The starting design is a 71-residue minibinder that rests its first and third helices against a bacterial inosine-5'-monophosphate dehydrogenase.

Target sequence: MAQEAVHSGRYGNNSPQTQERFMPPGSQPSDQHPSVLSDARQDEPAPTVQAIMSRRLVTVAMDDSLARARELFNEFHFHHLLVVEGRELVGIISDRDLLKAVSPYVGTMSETDRDRATLQKRVHQIMSRTLVTVTLHTSVMAASQLLLENRVSCLPVLTTAGHLEGIVTWRDLLREYLRYQAAA

Starting binder sequence: MSLELAKIILKLAENIVDEYFGPDDERTEKFKKKLEKLKELFKKASESSDGPPPLNKEANELIEMLMDLID

Structure prediction before any mutation:
């Protein structure tokens, strides 16, 4: 039973970012770094959020309880949850939003019915409806500026039709920066 | 690489640490010392016009430190 789940895809498929160093057709076929010099940027397009975003999303619905949201934050150690109805992004909540909304006495000897009731609040009652999003084609630079300017830590990625495709976090952006620097 | 990207990354890293830990968290002490050193190097580069000092190495170390903290 102890077969590791990470065995899949080794043969026949590379990682989702299998285009090593973003090699478009007609470019260098080697594993050559996109550029040590700025001139080599012309051989490879600037990285976009599509190339680095996470497509594995853990979401909640507007009518889910805060108890459910807390369970997901604890299970996955996420700092944000996307609130969706179908494929439509309708909000976002953070672990800090949850901390403000749920009584600190829940699960303690001092817990009252009022404290327990804070877990029964619904996601839509505390979620942020002001969304800063990007598209698949948004550059890593532009996404980084949006995070900074709007003081958010993640950006949902939408198609032009408004469908949620993924999420880019500050961790994704920093990892891309480190990857680019290591290839130099 | 570029001065603009480095400035964005630096400010982003600072904002993230402040959001996740708060101002006096012991775990971030080394990070904040390195961040302040990097801010001073950045300021000197802006004033001198001689070109920036080797900010890439310092920035990479700061980002790696941040990734370890949040991991």
């Amino acid at each position: 039973m102890a077969q590791e789940a990470v065995h899949s895809g080794r043969y026949g498929n590379n990682s989702p970012q299998t285009q090593e160093r973003f090699m478009p057709p007609g470019s260098q076929p080697s594993d050559q770094h996109p550029s040590v010099l700025s001139d080599a940027r012309q051989d490879e397009p600037a990285p976009t959020v599509q190339a680095i975003m996470s497509r594995r999303l853990v979401t909640v619905a507007m009518d889910d309880s805060l108890a459910r949201a807390r369970e997901l934050f604890n299970e996955f150690h996420f700092h944000h949850l996307l609130v969706v109805e179908g494929r439509e992004l309708v909000g976002i909540i953070s672990d800090r939003d949850l901390l403000k909304a749920v009584s600190p006495y829940v699960g303690t000897m001092s817990e009252t019915d009022r404290d327990r009731a804070t877990l029964q609040k619904r996601v839509h009652q505390i979620m942020s409806r002001t969304l800063v999003t990007v598209t698949l084609h948004t550059s890593v630079m532009a996404a980084s500026q949006l995070l900074l300017e709007n003081r958010v830590s993640c950006l949902p990625v939408l198609t032009t039709a408004g469908h949620l495709e993924g999420i880019v976090t500050w961790r994704d952006l920093l990892r891309e920066y480190l990857r680019y620097q290591a290839a130099a | 690489m570029s001065l603009e990207l480095a400035k964005i990354i630096l400010k982003l890293a600072e904002n993230i640490v402040d959001e996740y830990f708060g101002p006096d968290d012991e775990r971030t002490e080394k990070f904040k010392k390195k961040l302040e050193k990097l801010k001073e190097l950045f300021k000197k580069a802006s004033e001198s016009s001689d070109g920036p000092p080797p900010l890439n190495k310092e920035a990479n170390e700061l980002i790696e430190m941040l990734m370890d903290l949040i991991d």

On the binder's first helix, Leu5, Ile8, Ile9 and Leu12 meet a largely hydrophobic surface that includes the target's Met141, Leu147, Leu174 and Tyr177. From the third, Ile63, Leu66, Met67 and Ile70 cover the target's Trp170, Leu174 and their neighbors. All structures here are computed, as is every verdict on whether binding rises, falls or holds. Each trial mutates the incumbent, the best binder so far, and is compared with it.

What comes of glutamine in place of Asn15, leucine in place of Glu19 and glutamate in place of Asp50? Asn15 grazes the target's Leu148 and Arg151, Glu19 makes a backbone hydrogen bond to its Arg96, and Asp50, in a loop, has no lasting contact.

The calculation strongly favors this design, which becomes the incumbent. In a shifted pose, Gln15 hydrogen-bonds to the target's Leu147 backbone and lies against Leu148 and Arg151. Leu19 keeps the backbone bond and adds packing on Arg151 and Val152, while Glu50 stays clear. Longer reach at 15 and a nonpolar surface at 19 probably help, though their shares cannot be separated.

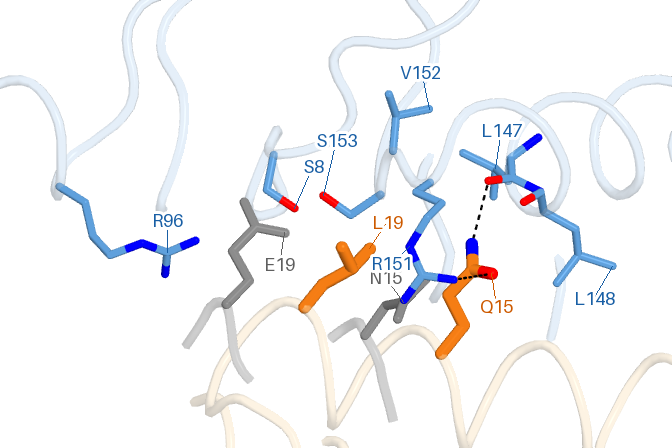
Leu19 and Gln15 near the target's Leu147, Leu148, Arg151 and Val152, with old side chains gray, new ones orange and target residues blue. These views use one predicted model apiece and draw its polar contacts as dashes; some don't hold up in repeat predictions, and the text doesn't count them.

How does the binder fare with tyrosine in place of Met1, leucine in place of Ile63 and tyrosine in place of Met67? Met1 touches the target's Gln181, Ile63 its Leu174 and Leu178, and Met67 its Trp170, Arg171 and Arg175.

It is predicted to bind far worse. The pose moves, and although Tyr1 gains the target's Tyr177, Leu63 keeps only Leu174 and Tyr67 only Trp170. Thinner packing along the third helix may be the cost.

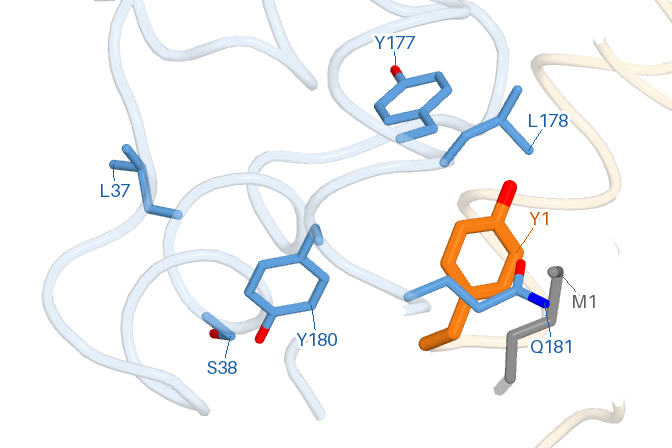
Tyrosine in place of Met1, beside the target's Tyr177, Tyr180 and Gln181.

What about alanine in place of Ile16 and leucine in place of Lys57? Ile16 sits on the target's Ser153 and Trp170, whereas Lys57 has no regular partner there.

The pair is computed to be highly unfavorable. Ala16 retains only Trp170, Leu57 makes no steady contact, and the binder shifts. A lone methyl group probably leaves space unfilled beside the tryptophan, though the other mutation may contribute.

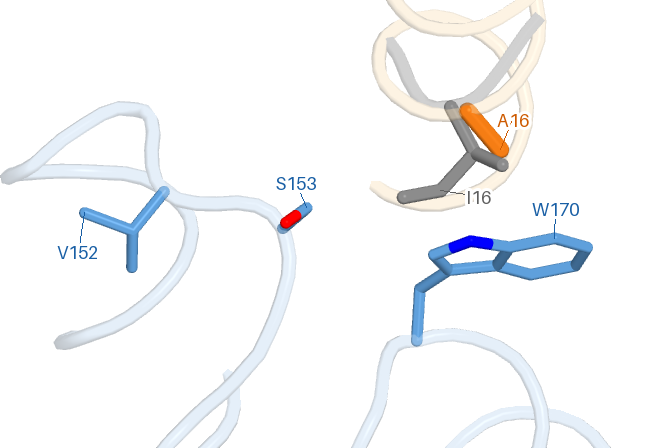
Alanine in place of Ile16, with the target's Val152, Ser153 and Trp170.

What happens with tyrosine in place of Leu19 and phenylalanine in place of both Leu66 and Met67? Leu19 packs against the target's Arg151 and Val152, and the other two share its Trp170, with Met67 also reaching Arg171 and Arg175.

The model makes this design less likely to bind. Tyr19 leaves its predecessor's packing partners to lie on Arg96. Both phenylalanines gain Leu174, but Phe67 loses Trp170. The rings may be too bulky for the original pose, which shifts.

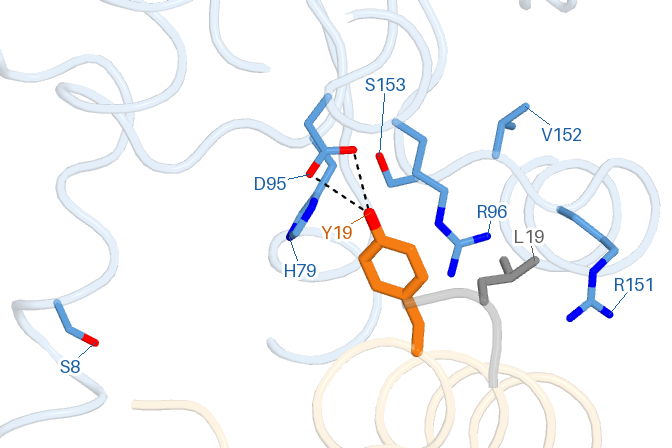
Tyrosine in place of Leu19, near the target's Arg96, Arg151 and Val152.

What is the effect of aspartate in place of Leu5, glutamate in place of Gln15 and arginine in place of Leu19? Leu5 touches the target's Tyr177 and Gln181, Gln15 bonds to its Leu147 backbone, and Leu19 rests on its Arg151 and Val152.

These mutations are predicted to destabilize the complex greatly. As the pose changes, Asp5 moves to the target's Met141, Glu15 forms a salt bridge with Arg151, and Arg19 bonds to the backbone of Arg151 and Val152. Glutamate lacks the amide hydrogens to keep the Leu147 bond, and the new polar contacts may not repay the cost of stripping water from charged groups.

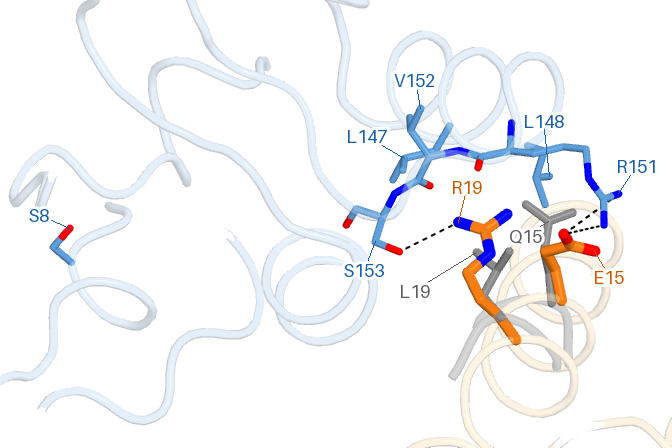
Arg19 and Glu15 on the binder, with the target's Leu147, Leu148, Arg151 and Val152.

What follows from glutamate in place of Tyr20 and methionine in place of Ile70? Both original residues touch the target's His79. Tyr20 also packs on Val6 and bonds to its backbone, and Ile70 meets Trp170.

The calculation disfavors the pair. The binder shifts, leaving Glu20 without a steady partner and Met70 with Trp170 alone. Losing the cover over His79 is a plausible cause.

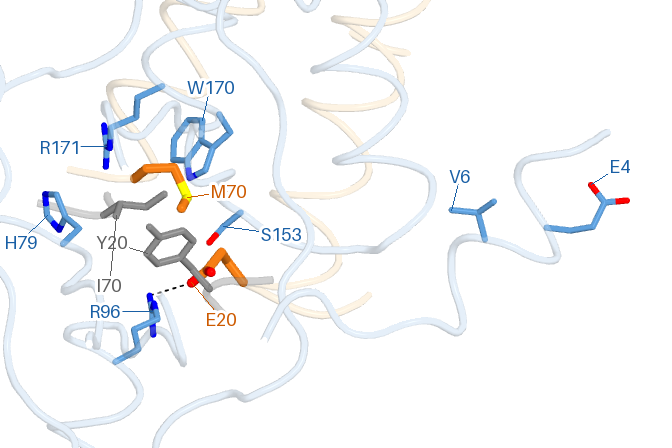
The binder's Glu20 and Met70, near the target's Val6, His79 and Trp170.

How does the design respond to glutamate in place of Leu5 and isoleucine in place of Leu12? Leu5 lies on the target's Tyr177 and Gln181, and Leu12 on its Leu147, Leu148 and Leu174.

It is predicted to bind better and takes over as the incumbent. Glu5 packs against Tyr177 and Tyr180, while Ile12 keeps Leu148 and Leu174. The binder's Gln15 gains a second hydrogen bond, to the target's Val152 backbone. Glutamate may be long enough to lay its methylenes on the rings with its charge in water, and isoleucine's branching may seat the helix better, but neither is tested alone.

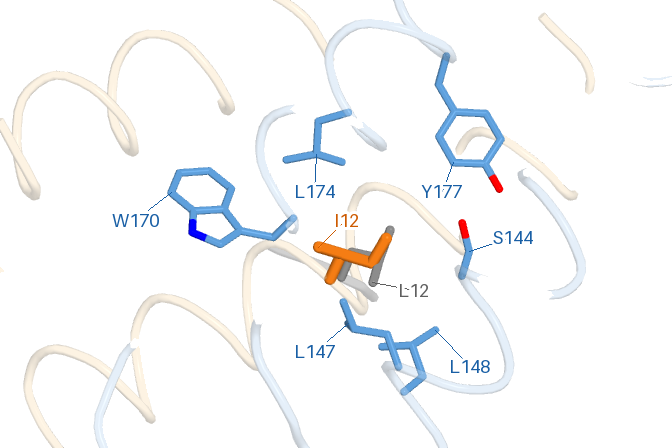
Isoleucine in place of Leu12, among the target's Leu147, Leu148 and Leu174.

What results from glutamate in place of Tyr20 with glycine in place of Ile63? In the incumbent, Tyr20 hydrogen-bonds to the target's Glu4 and packs on Glu4, Ala5 and His79. Ile63 covers the target's Leu174 and Leu178.

By the model, binding is far less likely. The pose changes, with Glu20 only brushing Ser153 and Gly63 hardly reaching the leucines. Glycine has no side chain to bury and tends to weaken helices, which probably compounds the loss of the tyrosine's contacts.

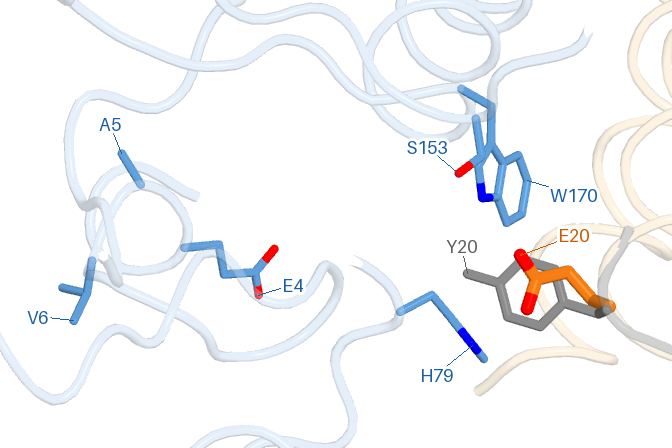
Glutamate in place of Tyr20, with the target's Glu4, Ala5, His79 and Ser153.

What about valine in place of Ile12, phenylalanine in place of Tyr20 and methionine in place of Leu66? Ile12 meets the target's Leu148 and Leu174, Tyr20 its Glu4, Ala5 and His79, and Leu66 its Trp170.

The set is strongly disfavored by the calculation. In the altered pose Val12 trades Leu174 for Trp170, Met66 does the reverse, and Phe20 merely skims Ser153. The binder's Gln15 swaps both its backbone bonds for one to the target's Leu148. A smaller residue at 12 and a missing hydroxyl at 20 could each unsettle the helix.

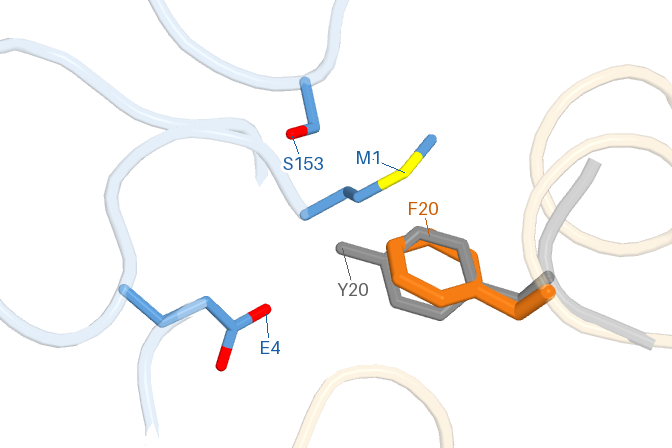
Phenylalanine in place of Tyr20 near the target's Met1, Glu4 and Ser153, with the old binder overlaid on the new pose.

What do glutamate in place of Tyr20, tryptophan in place of Leu66 and methionine in place of Ile70 do together? Tyr20 holds the target's Glu4, Ala5 and His79, and the other two lean on its Trp170.

They are computed to be very unfavorable. After a shift in pose, Glu20 bonds to Ser153 and Arg96 but sits near the target's Asp95, where like charges probably repel. Trp66 stays on Trp170, while Met70 leaves it and scarcely reaches Arg171.

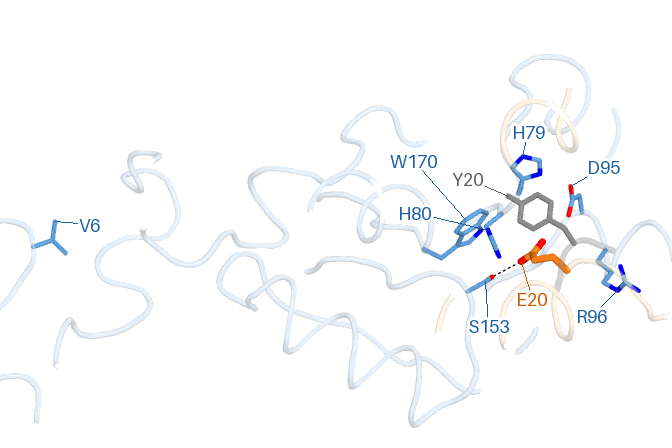
Glutamate in place of Tyr20, near the target's Asp95, Arg96 and Ser153.

Where do arginine in place of Glu64 and phenylalanine in place of Leu66 lead? Glu64 has no stable contact with the target, and Leu66 packs against its Trp170.

This design is predicted to bind worse. Phe66 keeps the same partner and Arg64 just brushes the target's Leu178, so the contacts do not explain the decline.

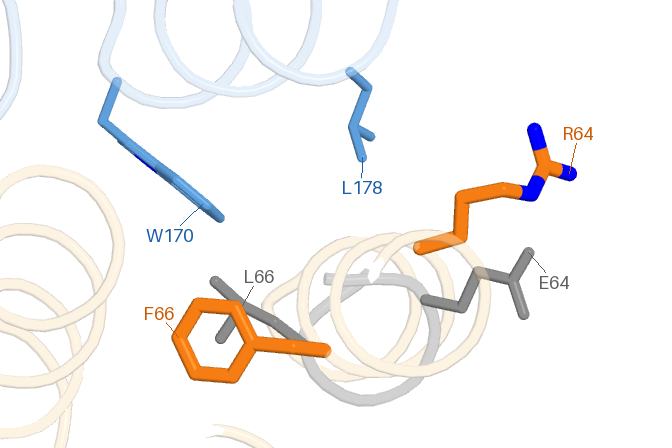
The binder's Phe66 and Arg64 beside the target's Trp170 and Leu178.

What happens with tyrosine in place of Lys11 and asparagine in place of Tyr20? Lys11 lies along the target's Leu148, and Tyr20 against its Glu4, Ala5 and His79.

The model rates binding much less likely. It finds no reliable placement for the binder, so new contacts cannot be read and the cause stays open.

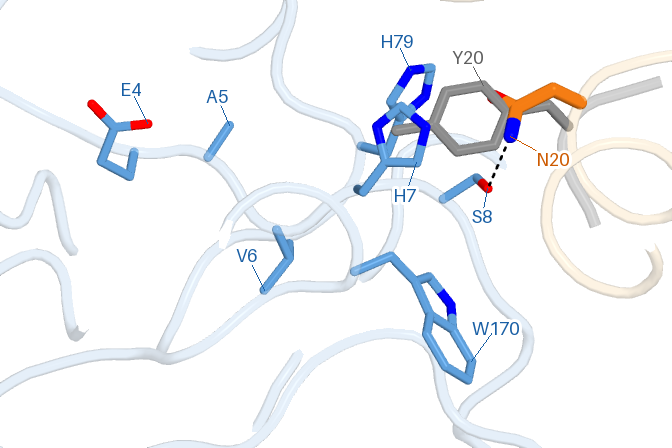
Asparagine in place of Tyr20, with the target's Glu4, Ala5 and His79.

How do glutamate in place of Ile63 and glutamine in place of Met67 fare? Ile63 sits on the target's Leu174 and Leu178, and Met67 on its Trp170 and Arg171.

They are predicted to destabilize the complex. Glu63 still touches both leucines and forms a salt bridge with Arg175. Gln67 hydrogen-bonds to that arginine and keeps Arg171 but loses Trp170. These polar links seem a poor exchange for hydrophobic burial.

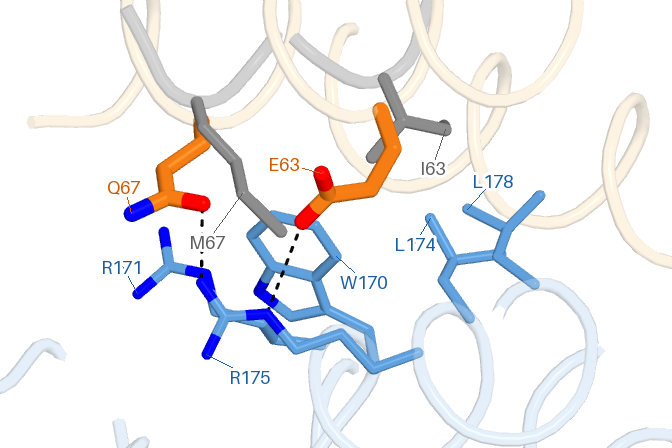
The binder's Glu63 and Gln67, with the target's Trp170, Arg171, Leu174, Arg175 and Leu178.

What comes of aspartate in place of Glu5 and phenylalanine in place of Leu19? Glu5 spans the target's Tyr177 and Tyr180, and Leu19 now touches its Val6 and Val152.

The calculation disfavors them heavily. The shorter Asp5 reaches only Tyr177, and Phe19 leaves the valines for Trp170. The pose moves and the binder's Gln15 loses its bond to the target's Leu147, suggesting that a ring at 19 may displace the helix.

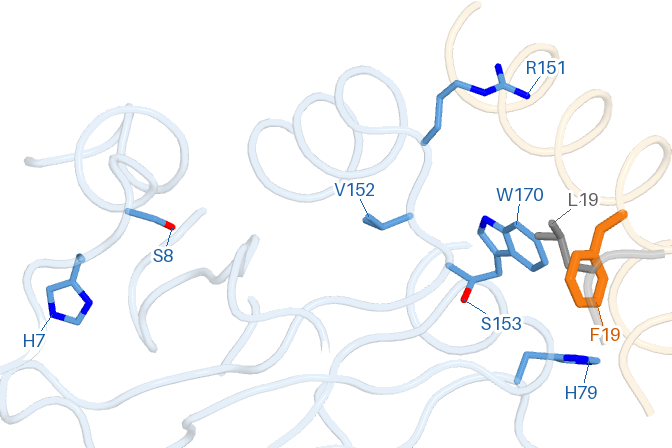
Phenylalanine in place of Leu19, near the target's Arg151, Val152 and Trp170.

What is the effect of threonine in place of Ile8, glutamine in place of Tyr20 and valine in place of Asn56? Ile8 contacts the target's Met141 and Tyr177, Tyr20 its Glu4, Ala5 and His79, and Asn56 its Gln181.

Predicted binding is essentially unchanged, and the incumbent stays. Thr8 keeps Tyr177, Val56 keeps Gln181, and Gln20 makes a backbone hydrogen bond to Arg96. The tyrosine thus appears replaceable in this combination, perhaps because glutamine is polar but uncharged, though the other mutations could mask a loss.

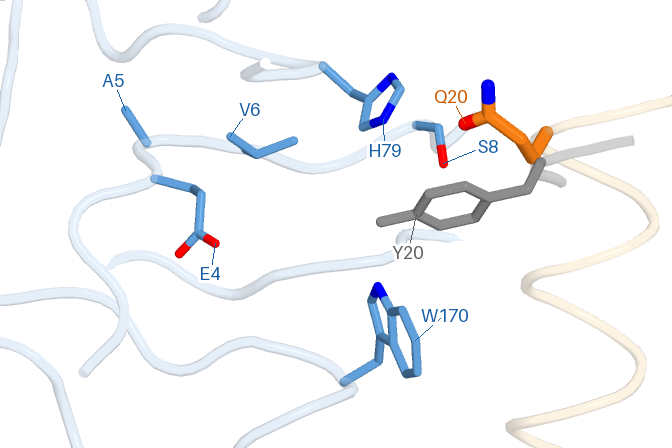
Glutamine in place of Tyr20, with the target's Glu4, Ala5 and His79.

What follows from phenylalanine in place of Tyr20 and valine in place of both Met67 and Ile70? Tyr20 bonds to the target's Glu4, while Met67 and Ile70 share its Trp170.

The design is predicted to bind much worse. In a shifted pose Phe20 rests on Ser153, and both valines leave Trp170, Val67 for Leu174 and Val70 for Arg171. Valine may be too short here, and phenylalanine cannot make the hydroxyl's bond.

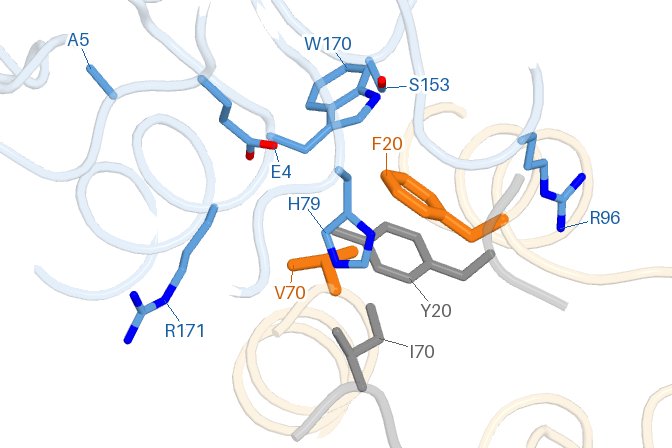
The binder's Phe20 and Val70, near the target's Glu4, Ser153, Trp170 and Arg171.

The best design overall carries Glu5, Ile12, Gln15, Leu19 and Glu50. It is predicted to bind far better than the start, with a confidently modelled interface.

Final binder sequence: MSLEEAKIILKIAEQIVDLYFGPDDERTEKFKKKLEKLKELFKKASESSEGPPPLNKEANELIEMLMDLID

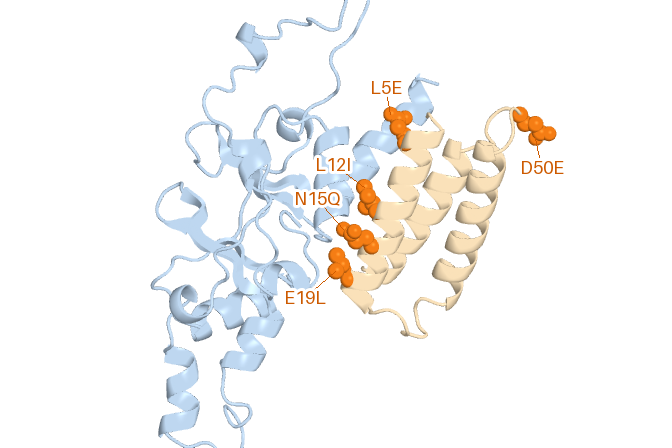
The final complex, with the target pale blue, the binder pale orange and side chains that differ from the start as orange spheres.

So what does this target want? The predictions favor medium-sized hydrophobic side chains over its Leu148, Trp170, Leu174 and Leu178, supplied by the binder's Ile9, Ile12, Ile16, Ile63, Leu66, Met67 and Ile70. Around that core they favor a glutamine at binder position 15 to bond with the target's backbone, a leucine at 19 against its Val152, and a glutamate at 5 that reaches its Tyr177 and Tyr180. Tyrosine suits binder position 20, with glutamine a possible substitute, while positions 8 and 56 seem more forgiving.

Since the mutations come in groups, the cautions for single positions are inferences. The predictions argue against shrinking the binder's core residues, against aromatic rings at 19, 66 or 67, against aspartate at 5 and glutamate or phenylalanine at 20, and against trading hydrophobic packing for salt bridges.